The nanobody described here covers a mostly helical surface of the acyl carrier protein from Corticibacter populi, where nonpolar side chains lie among acidic ones. All structures and all effects on binding come from computation, and none has been measured.

Target sequence: MTHEQQIRLIAAETMGVPVSEVSDDTQITDWRHMTIINDETCIALQINISASDAAQCRTVGDYIALVRGKR

Starting nanobody: DVQLVESGGGSVQAGGSLRLSCAASGRTSTIHIMAWFRQAPGKEREFVVAIHRIVEAASYADSVKGRFTISVDNAKDTVYLQMNSLKPEDTAVYYCAARDPLKFNGGKYDYWGLGTQVTVSS

Folding the sequences together gives this model.
């Protein structure tokens, strides 16, 4: 499973939607969801992304790009 | 509420293997992150490994990489820690821990088991 696939599964599970409905354009409008997605992603991928950096993301695609920049 | 129960601890000779289990019960559907910590006498509790149950990805402490393997059986809400090539310095009480994503607790683990003793003799 790629890091992108892992992030999409984490996002889908957090937002309560099927992963098939998660695209790069899927919005993360609830700050609580963004917090959970970032926390779980950082553990799963063994990376560090601050809550403030994660909060700048508006979509799942934004977050994936942020993660790629931190690798 | 979530309860965590460890099992599988015991005594082995150096170079031996043990497999620990941590069974989660209660409100487990939101529990994605589970981890093992350990504490040796006179030392602070230290991180061993964490797993994300949904993506089944794990992060290991450097001291155990290549020797320990975490796995999950999501049908049983149970994680396993296979400990191979055990050394005397692995002697500790091993604790299972889990995060509750709804508590927003600054990256801390919210639920802890009572621990299981692992003793490795030379």
């Amino acid at each position: 499973m790629t890091h992108e696939q892992q992030i999409r599964l984490i996002a889908a599970e957090t937002m309560g939607v099927p992963v098939s409905e998660v695209s790069d354009d899927t919005q993360i409008t609830d700050w609580r969801h963004m917090t959970i997605i970032n926390d779980e992603t950082c553990i799963a991928l063994q990376i560090n992304i601050s809550a403030s950096d994660a909060a700048q993301c508006r979509t799942v695609g934004d977050y994936i790009a942020l993660v790629r920049g931190k690798r | 509420d979530v309860q965590l129960v460890e099992s599988g601890g015991g005594s082995v000779q150096a170079g031996g293997s043990l497999r620990l289990s941590c069974a989660a019960s209660g409100r487990t559907s939101t529990i994605h992150i589970m981890a093992w910590f350990r504490q040796a006498p006179g030392k602070e509790r230290e991180f061993v490994v964490a797993i994300h149950r949904i993506v089944e990805a794990a992060s290991y402490a450097d001291s155990v990489k290549g020797r320990f393997t975490i796995s999950v059986d999501n049908a049983k809400d149970t994680v396993y820690l296979q400990m191979n090539s055990l050394k005397p310095e692995d002697t500790a009480v091993y604790y299972c821990a889990a995060r509750d994503p709804l508590k927003f607790n600054g990256g801390k683990y919210d639920y802890w088991g009572l621990g299981t003793q692992v003793t490795v003799s030379s």

Residues are numbered sequentially along each chain, not by an antibody scheme. In the starting model, the binder's CDR1 (H32, I33) lies against target E40 and I43. CDR2 (H52, I54, V55, A57, S59) spreads over the target's N-terminal residues and the stretch from E40 to Q46, while CDR3 (R99, P101, F104) meets target R32, T35, I36, D39 and I43. Each mutant is made from and compared with the parent, meaning the best design up to that point.

The A57P/F104L mutant is predicted to bind worse than the starting design. In the parent, binder A57 rests against target A44, and F104 covers target R32, T35 and I36. The mutant cannot be placed reliably on the target. Proline may strain CDR2, and leucine offers less surface than phenylalanine, but the two effects cannot be separated.

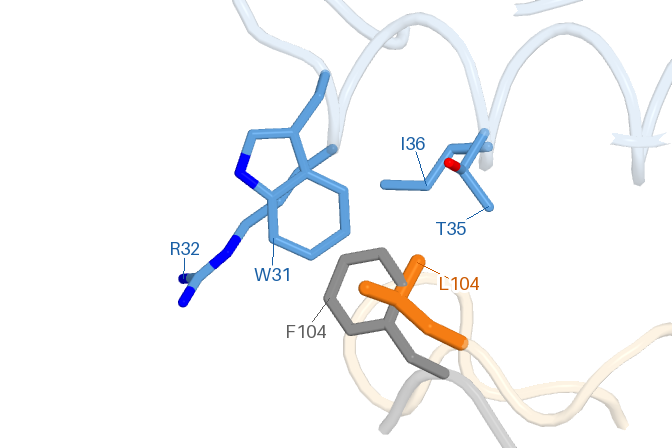
F104L beside target W31, R32, T35 and I36, with the old side chain in gray, the new one in orange and target residues in blue. Here and below, any dashes link polar atoms that lie close in one sampled model; the text counts only contacts that most of the models share.

H52T leaves predicted affinity about the same. The CDR2 histidine hydrogen-bonds to target E40 and touches I10 and A44, whereas threonine sits against E40 and I43 without that bond. The pose shifts, bringing binder H32, I54 and P101 against target I36, E40 and D39, respectively. Meanwhile binder V55 leaves target M1 and Q6, and S59 loses its hydrogen bond to the I43 backbone. Gains and losses appear to cancel, and the replacement is not kept.

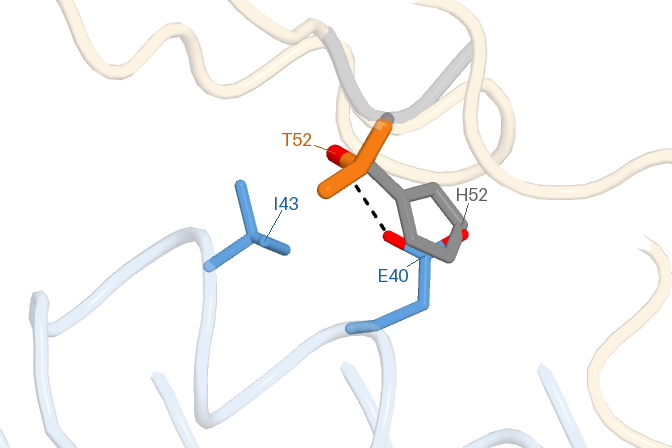
H52T with target E40 and I43, the old binder superimposed on the new pose.

L102F, in CDR3, also makes little difference to predicted binding. The leucine has no persistent contact with the target, and the phenylalanine reaches target I36. Binder P101 and F104 already touch that residue, so a further nonpolar neighbor may have little to add.

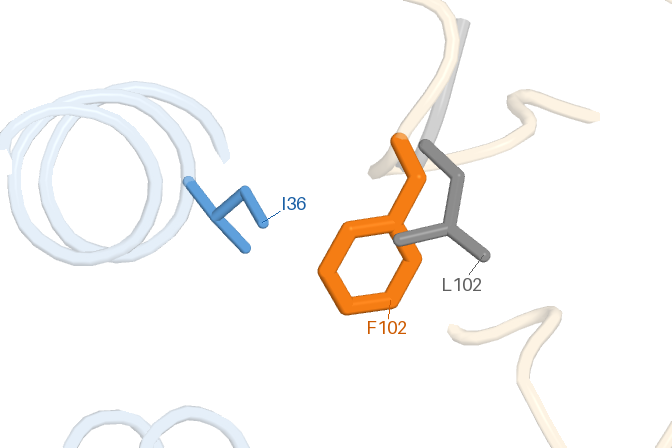
L102F and target I36.

S59F/F104N is predicted to bind about as well as the parent. Binder F59 still lies against target Q46 but cannot make the serine's hydrogen bond to the I43 backbone. N104 gives up the phenylalanine's contacts with target R32, T35 and I36. Neither the bond nor the CDR3 ring seems indispensable here, although a gain at one position could mask a loss at the other.

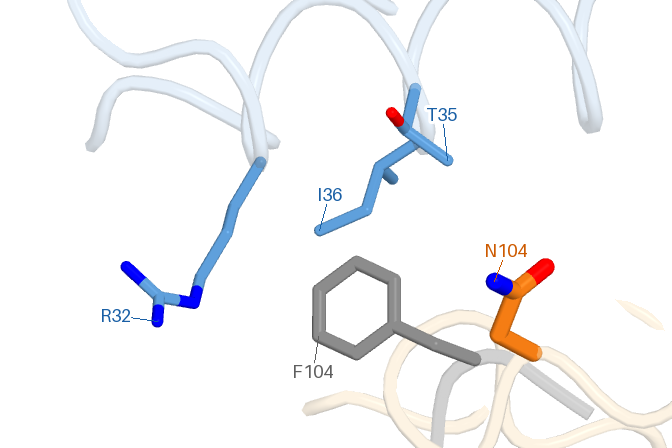
F104N with target R32, T35 and I36.

With I54Y, predicted affinity falls. Binder I54 leans on target E13 in the parent, and the tyrosine mutant has no dependable binding pose. The larger ring may be hard to accommodate in this arrangement of the loops, but there are no new contacts from which to judge.

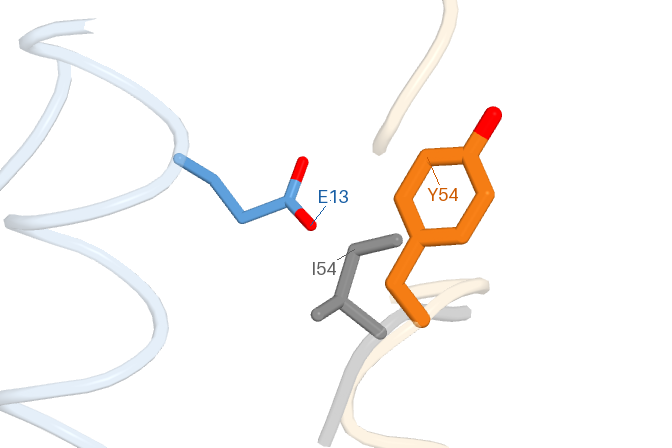
I54Y and target E13.

A57F is likewise predicted to bind worse. It puts a large ring where the binder's alanine methyl group meets target A44, and the position of the nanobody becomes uncertain. Phenylalanine suits a nonpolar neighbor chemically, so the difficulty may be one of fit with the rest of this interface.

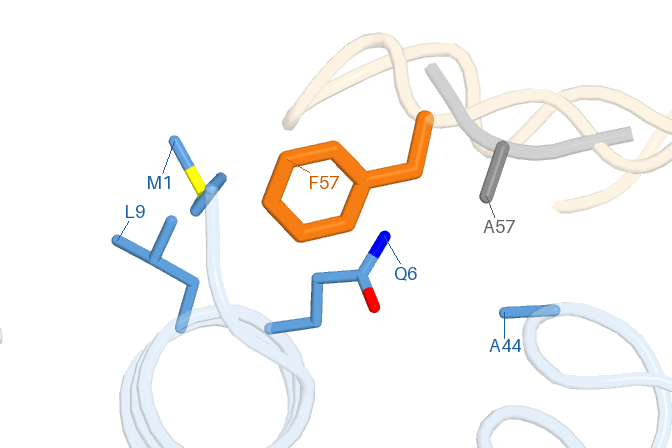
A57F with target M1, Q6, L9 and A44.

For V55L/F104L, predicted affinity drops. Binder V55 nestles among target M1, Q6, L9 and I10, while F104 lies at the CDR3 end of the interface, and the mutant yields no trustworthy complex. A longer side chain could disturb the valine's fit. However, F104L is shared with A57P/F104L and is not tested alone, so either replacement could be responsible.

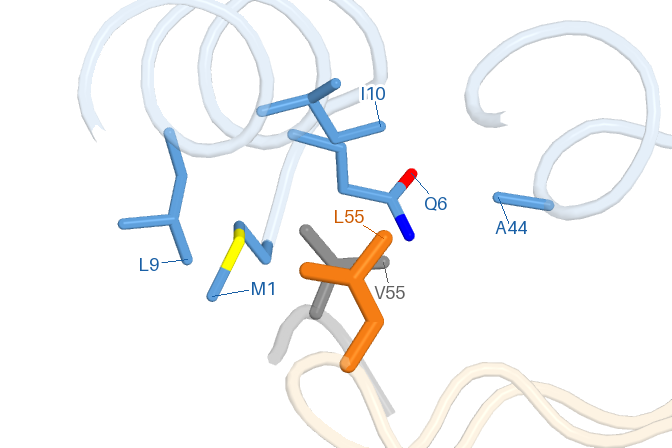
V55L with target M1, Q6, L9, I10 and A44.

The S59D mutant is predicted to bind worse. The binder's serine hydrogen-bonds to the backbone of target I43 and touches Q46, and with aspartate the binding mode is no longer well defined. Because S59F/F104N tolerates the loss of that bond, charge is the likelier cause: a carboxylate would be poorly placed near backbone carbonyls on an already acidic surface.

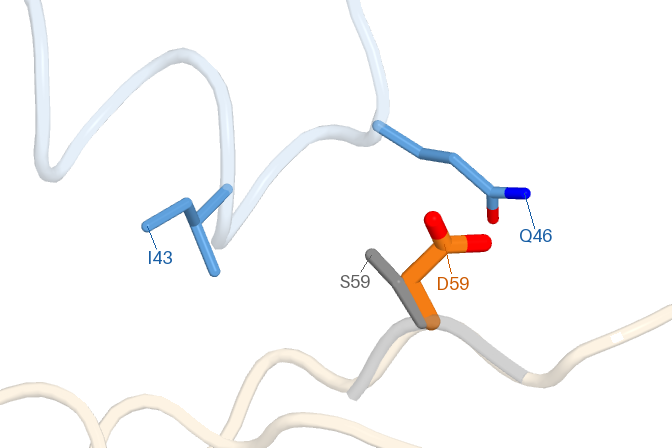
S59D with target I43 and Q46, the mutant superimposed on the earlier design's pose.

H52F/S59T lowers predicted affinity, and no reliable pose emerges. Phenylalanine keeps a ring at binder position 52 but cannot hydrogen-bond to target E40, while threonine adds a methyl group where S59 approaches the I43 backbone. H52T drops the same E40 bond at no net cost, so a bulky nonpolar ring beside the carboxylate, or crowding at position 59, is a more plausible explanation.

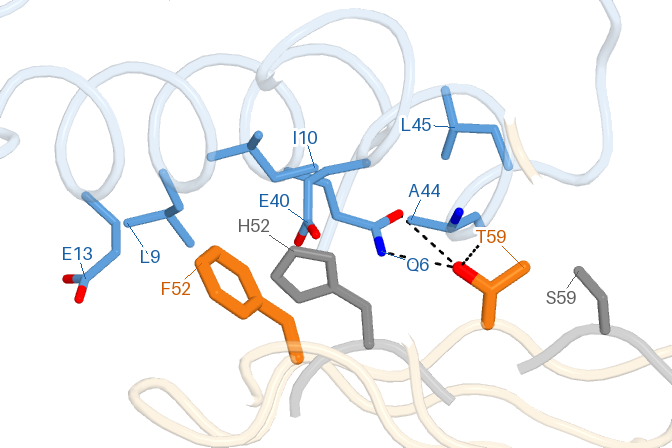
H52F/S59T with target Q6, L9, I10, E13, E40, A44 and L45.

Predicted binding weakens with I33H. This CDR1 isoleucine lies against target E40 and I43, near the middle of the interface, and the histidine mutant cannot be positioned with any certainty. A flat, polar ring is probably a poor substitute for a branched aliphatic side chain next to target I43.

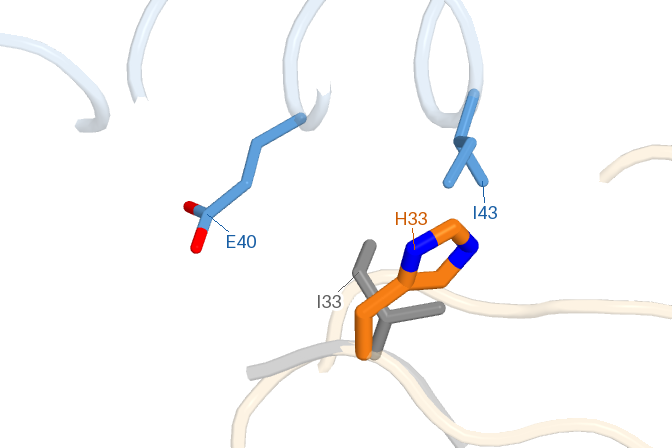
I33H with target E40 and I43, the mutant superimposed on the earlier design's pose.

P101A/G107A leaves predicted affinity essentially unchanged. Binder P101 rests on target I36, whereas A101 only grazes I36 and E40. At position 107, the glycine's marginal contact with target D39 disappears. This parent therefore seems to tolerate small, neutral replacements in CDR3.

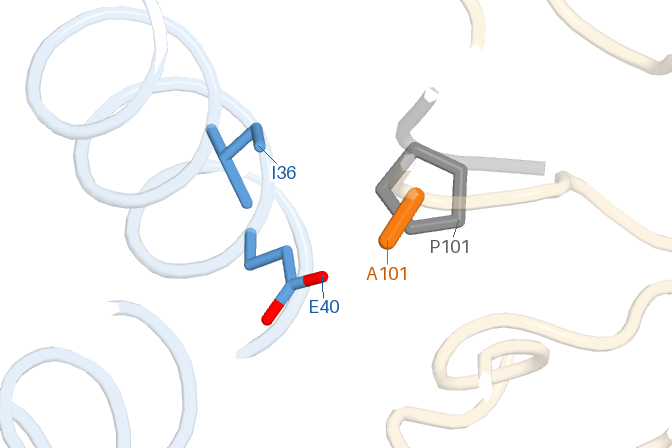
P101A with target I36 and E40.

I54L/A58T is predicted to bind much as the parent does. Binder L54 keeps the contact with target E13 and extends to L9. Position 58, which had only brushed target Q46, now forms a backbone hydrogen bond with it. Binder S59 also bonds to Q46 but releases the I43 backbone, and these rearrangements bring no net advantage. The starting design remains the parent.

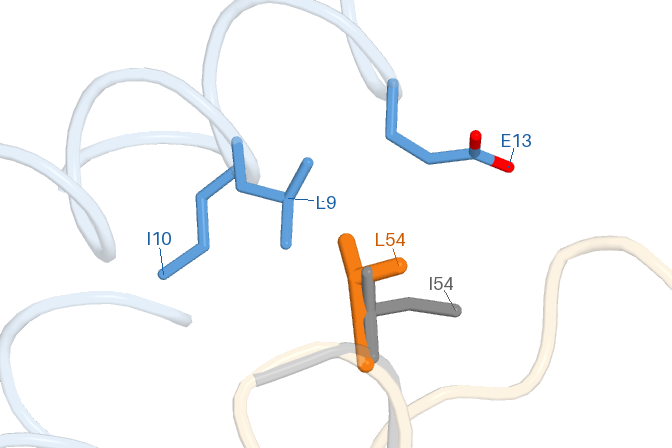
I54L with target L9, I10 and E13.

The H32R/A57F mutant is predicted to bind better. Binder H32 hydrogen-bonds to target E40, whereas the longer, positively charged arginine forms salt bridges with both E13 and E40 and a hydrogen bond to T14. Binder F57 covers target I10 as well as A44, while H52 withdraws from I10 and V55 from M1 and Q6. Binder S59 gains hydrogen bonds to target Q46 and the A44 backbone.

Since A57F alone is unfavorable, the arginine makes the difference between these two mutants, perhaps by anchoring a pose in which the ring fits. Whether H32R would do as well without the ring is untested. Both replacements are carried forward in the new parent.

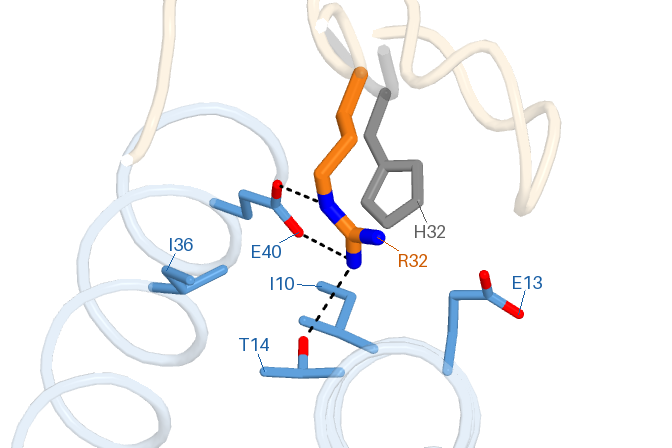
H32R with target I10, E13, T14, I36 and E40.

When H52T is introduced into this parent, predicted affinity rises sharply. As before, threonine trades the histidine's hydrogen bond to target E40 for close contact with E40 and I43. Binder R32 now reaches target I36, I33 reaches D39 and V55 reaches I10, although the R32 bond to T14 and the S59 contacts with A44 are lost.

The same replacement is neutral in the starting design. A reasonable inference is that, with arginine pairing with E40 and phenylalanine covering I10 and A44, the histidine has become redundant, and a smaller side chain lets the surfaces settle together. This mutant becomes the parent.

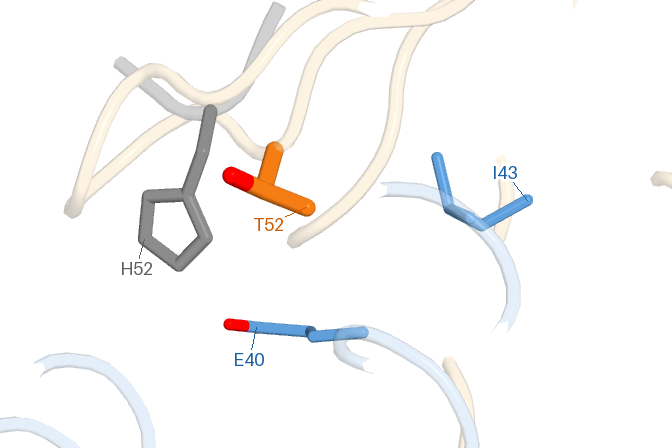
H52T with target E40 and I43.

I54Y/K108E is predicted to bind better still. Binder Y54 lies against target E13 just as the isoleucine does, and neither lysine nor glutamate at CDR3 position 108 makes a lasting target contact. Elsewhere, binder F104 gains a contact with target T35. These small differences do not readily explain the improvement, which cannot be assigned to either replacement. Tyrosine, unfavorable in the starting design, is at least accommodated in this setting, and both replacements are kept.

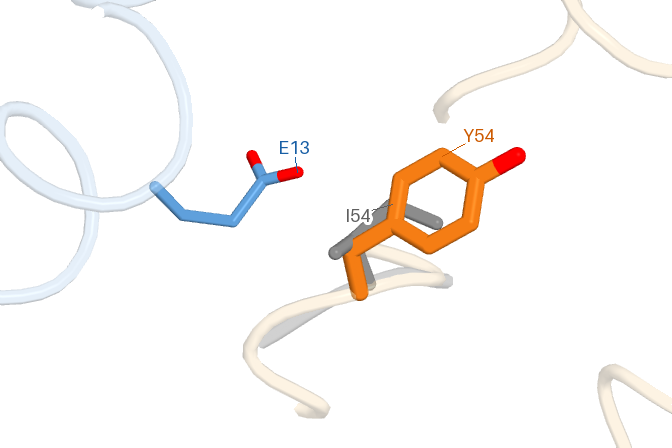
I54Y and target E13.

With T52H/F104R, predicted affinity falls steeply. The restored histidine regains its hydrogen bond to target E40 but lacks the threonine's contact with I43. Binder R104 finds no stable partner, whereas F104 lies against target W31 and T35. The pose shifts, breaking the salt bridge from binder R32 to target E13 and separating I33 from D39 and F57 from M1. The earlier gain from H52T points to the histidine as one cause, and losing the CDR3 ring may add to it.

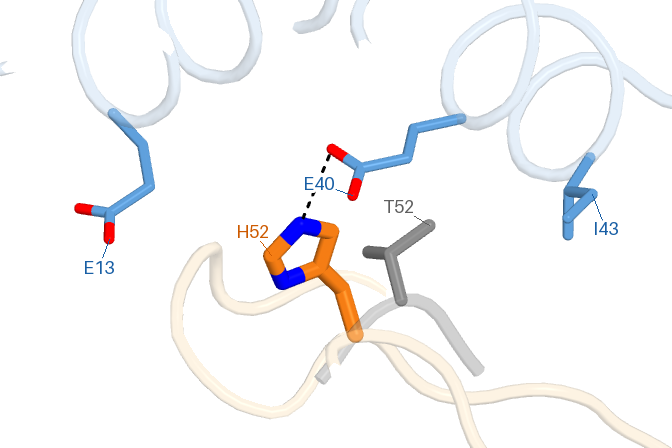
T52H with target E13, E40 and I43.

T52H/F57S is predicted to bind far worse, and the nanobody has no well-defined place on the target. In the parent, binder F57 spans target M1, Q6, L9, I10 and A44, a largely nonpolar patch that a small, polar serine could scarcely cover. The contact of T52 with target I43 is removed at the same time, so the share due to each replacement is unknown.

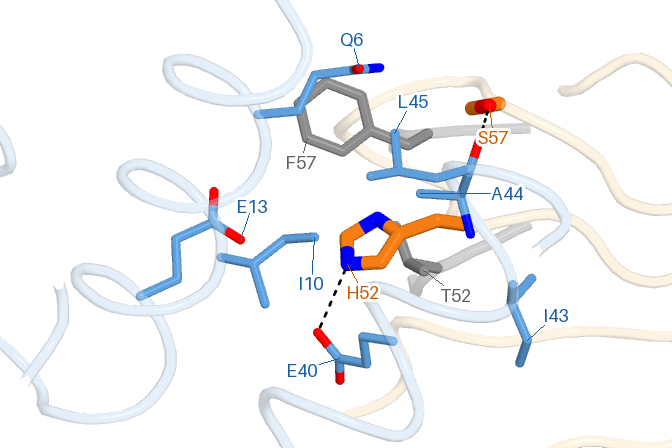
T52H/F57S with target Q6, I10, E13, E40, I43, A44 and L45.

T52N alone causes a large fall in predicted affinity. Asparagine hydrogen-bonds to target E40 but does not reproduce the threonine's snug contact with E40 and I43, and binder I33 loses touch with target D39. Histidine and asparagine thus both offer E40 a hydrogen bond, and both fare worse than threonine once R32 and F57 are present. The branched shape and methyl group of threonine appear to matter more here than that bond.

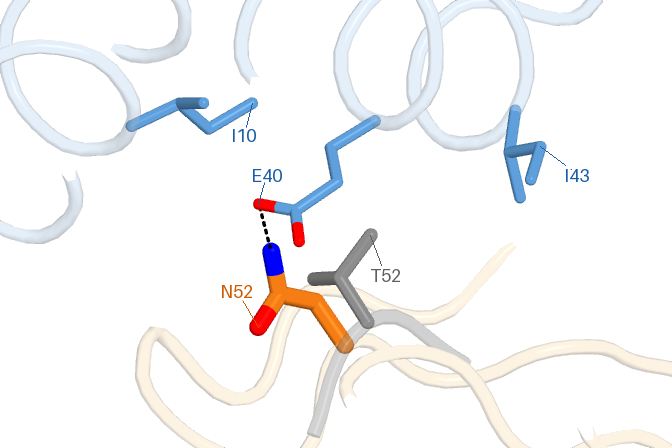
T52N with target I10, E40 and I43.

The P101D mutant is predicted to bind much worse. Binder P101 lies against target I36 and D39, and aspartate retains only the I36 contact. Binder L102 pulls away from target R32 and T35, and the binder's own R32 no longer lies closely against E40. A new contact between binder A50 and target I43 does not compensate. Alanine is tolerated at position 101 in the earlier P101A/G107A mutant, which suggests that a negative charge near target D39 is the main problem, although the proline's rigidity may also count in this parent.

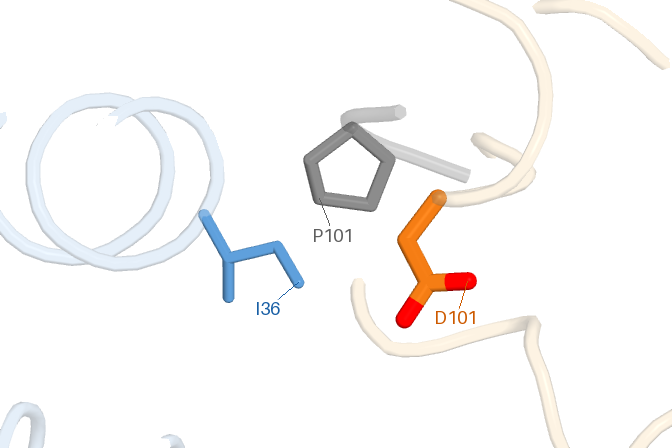
P101D with target I36, the old binder superimposed on the new pose.

The best design overall is H32R/H52T/I54Y/A57F/K108E. It is predicted to bind far better than the starting nanobody, and its interface is modelled with confidence.

Final nanobody: DVQLVESGGGSVQAGGSLRLSCAASGRTSTIRIMAWFRQAPGKEREFVVAITRYVEFASYADSVKGRFTISVDNAKDTVYLQMNSLKPEDTAVYYCAARDPLKFNGGEYDYWGLGTQVTVSS

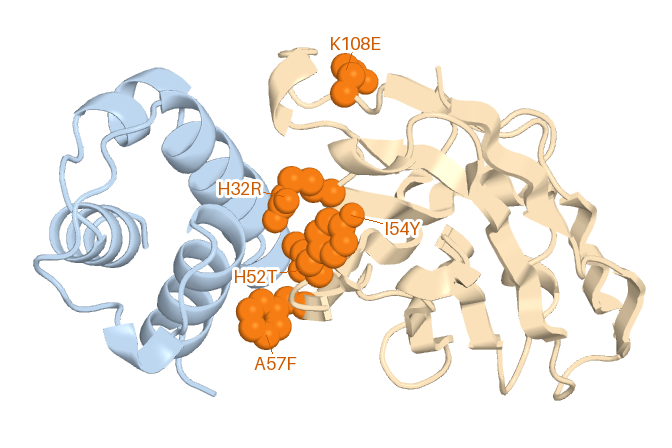
The final complex, with the target in pale blue, the binder in pale orange and side chains that differ from the start as orange spheres.

For this target, the predictions favor a binder that meets the acidic residues with positive charge and covers the nonpolar surface between them. Arginine at binder position 32 bridges target E13 and E40, and the unchanged R99 pairs with D39. Next to target I43, the preferred side chains are compact and branched: isoleucine at 33 and threonine at 52. Phenylalanine at 57 covers the patch around target L9, I10 and A44, but is favorable only in designs that also carry R32. Binder Y54 and V55 lie against target E13, and S59 and Y60 provide hydrogen bonds to the I43 backbone and to Q46, respectively. In CDR3, nonpolar P101, L102 and F104 cover target W31, R32, T35 and I36, though this edge tolerates several replacements in the starting design.

The predictions disfavor aspartate at binder positions 59 and 101, histidine at 33, and histidine or asparagine at 52 once R32 and F57 are in place. Extra contacts or hydrogen bonds do not by themselves raise predicted affinity, and a replacement that is neutral or harmful in one parent can belong to a better design when its neighbors change.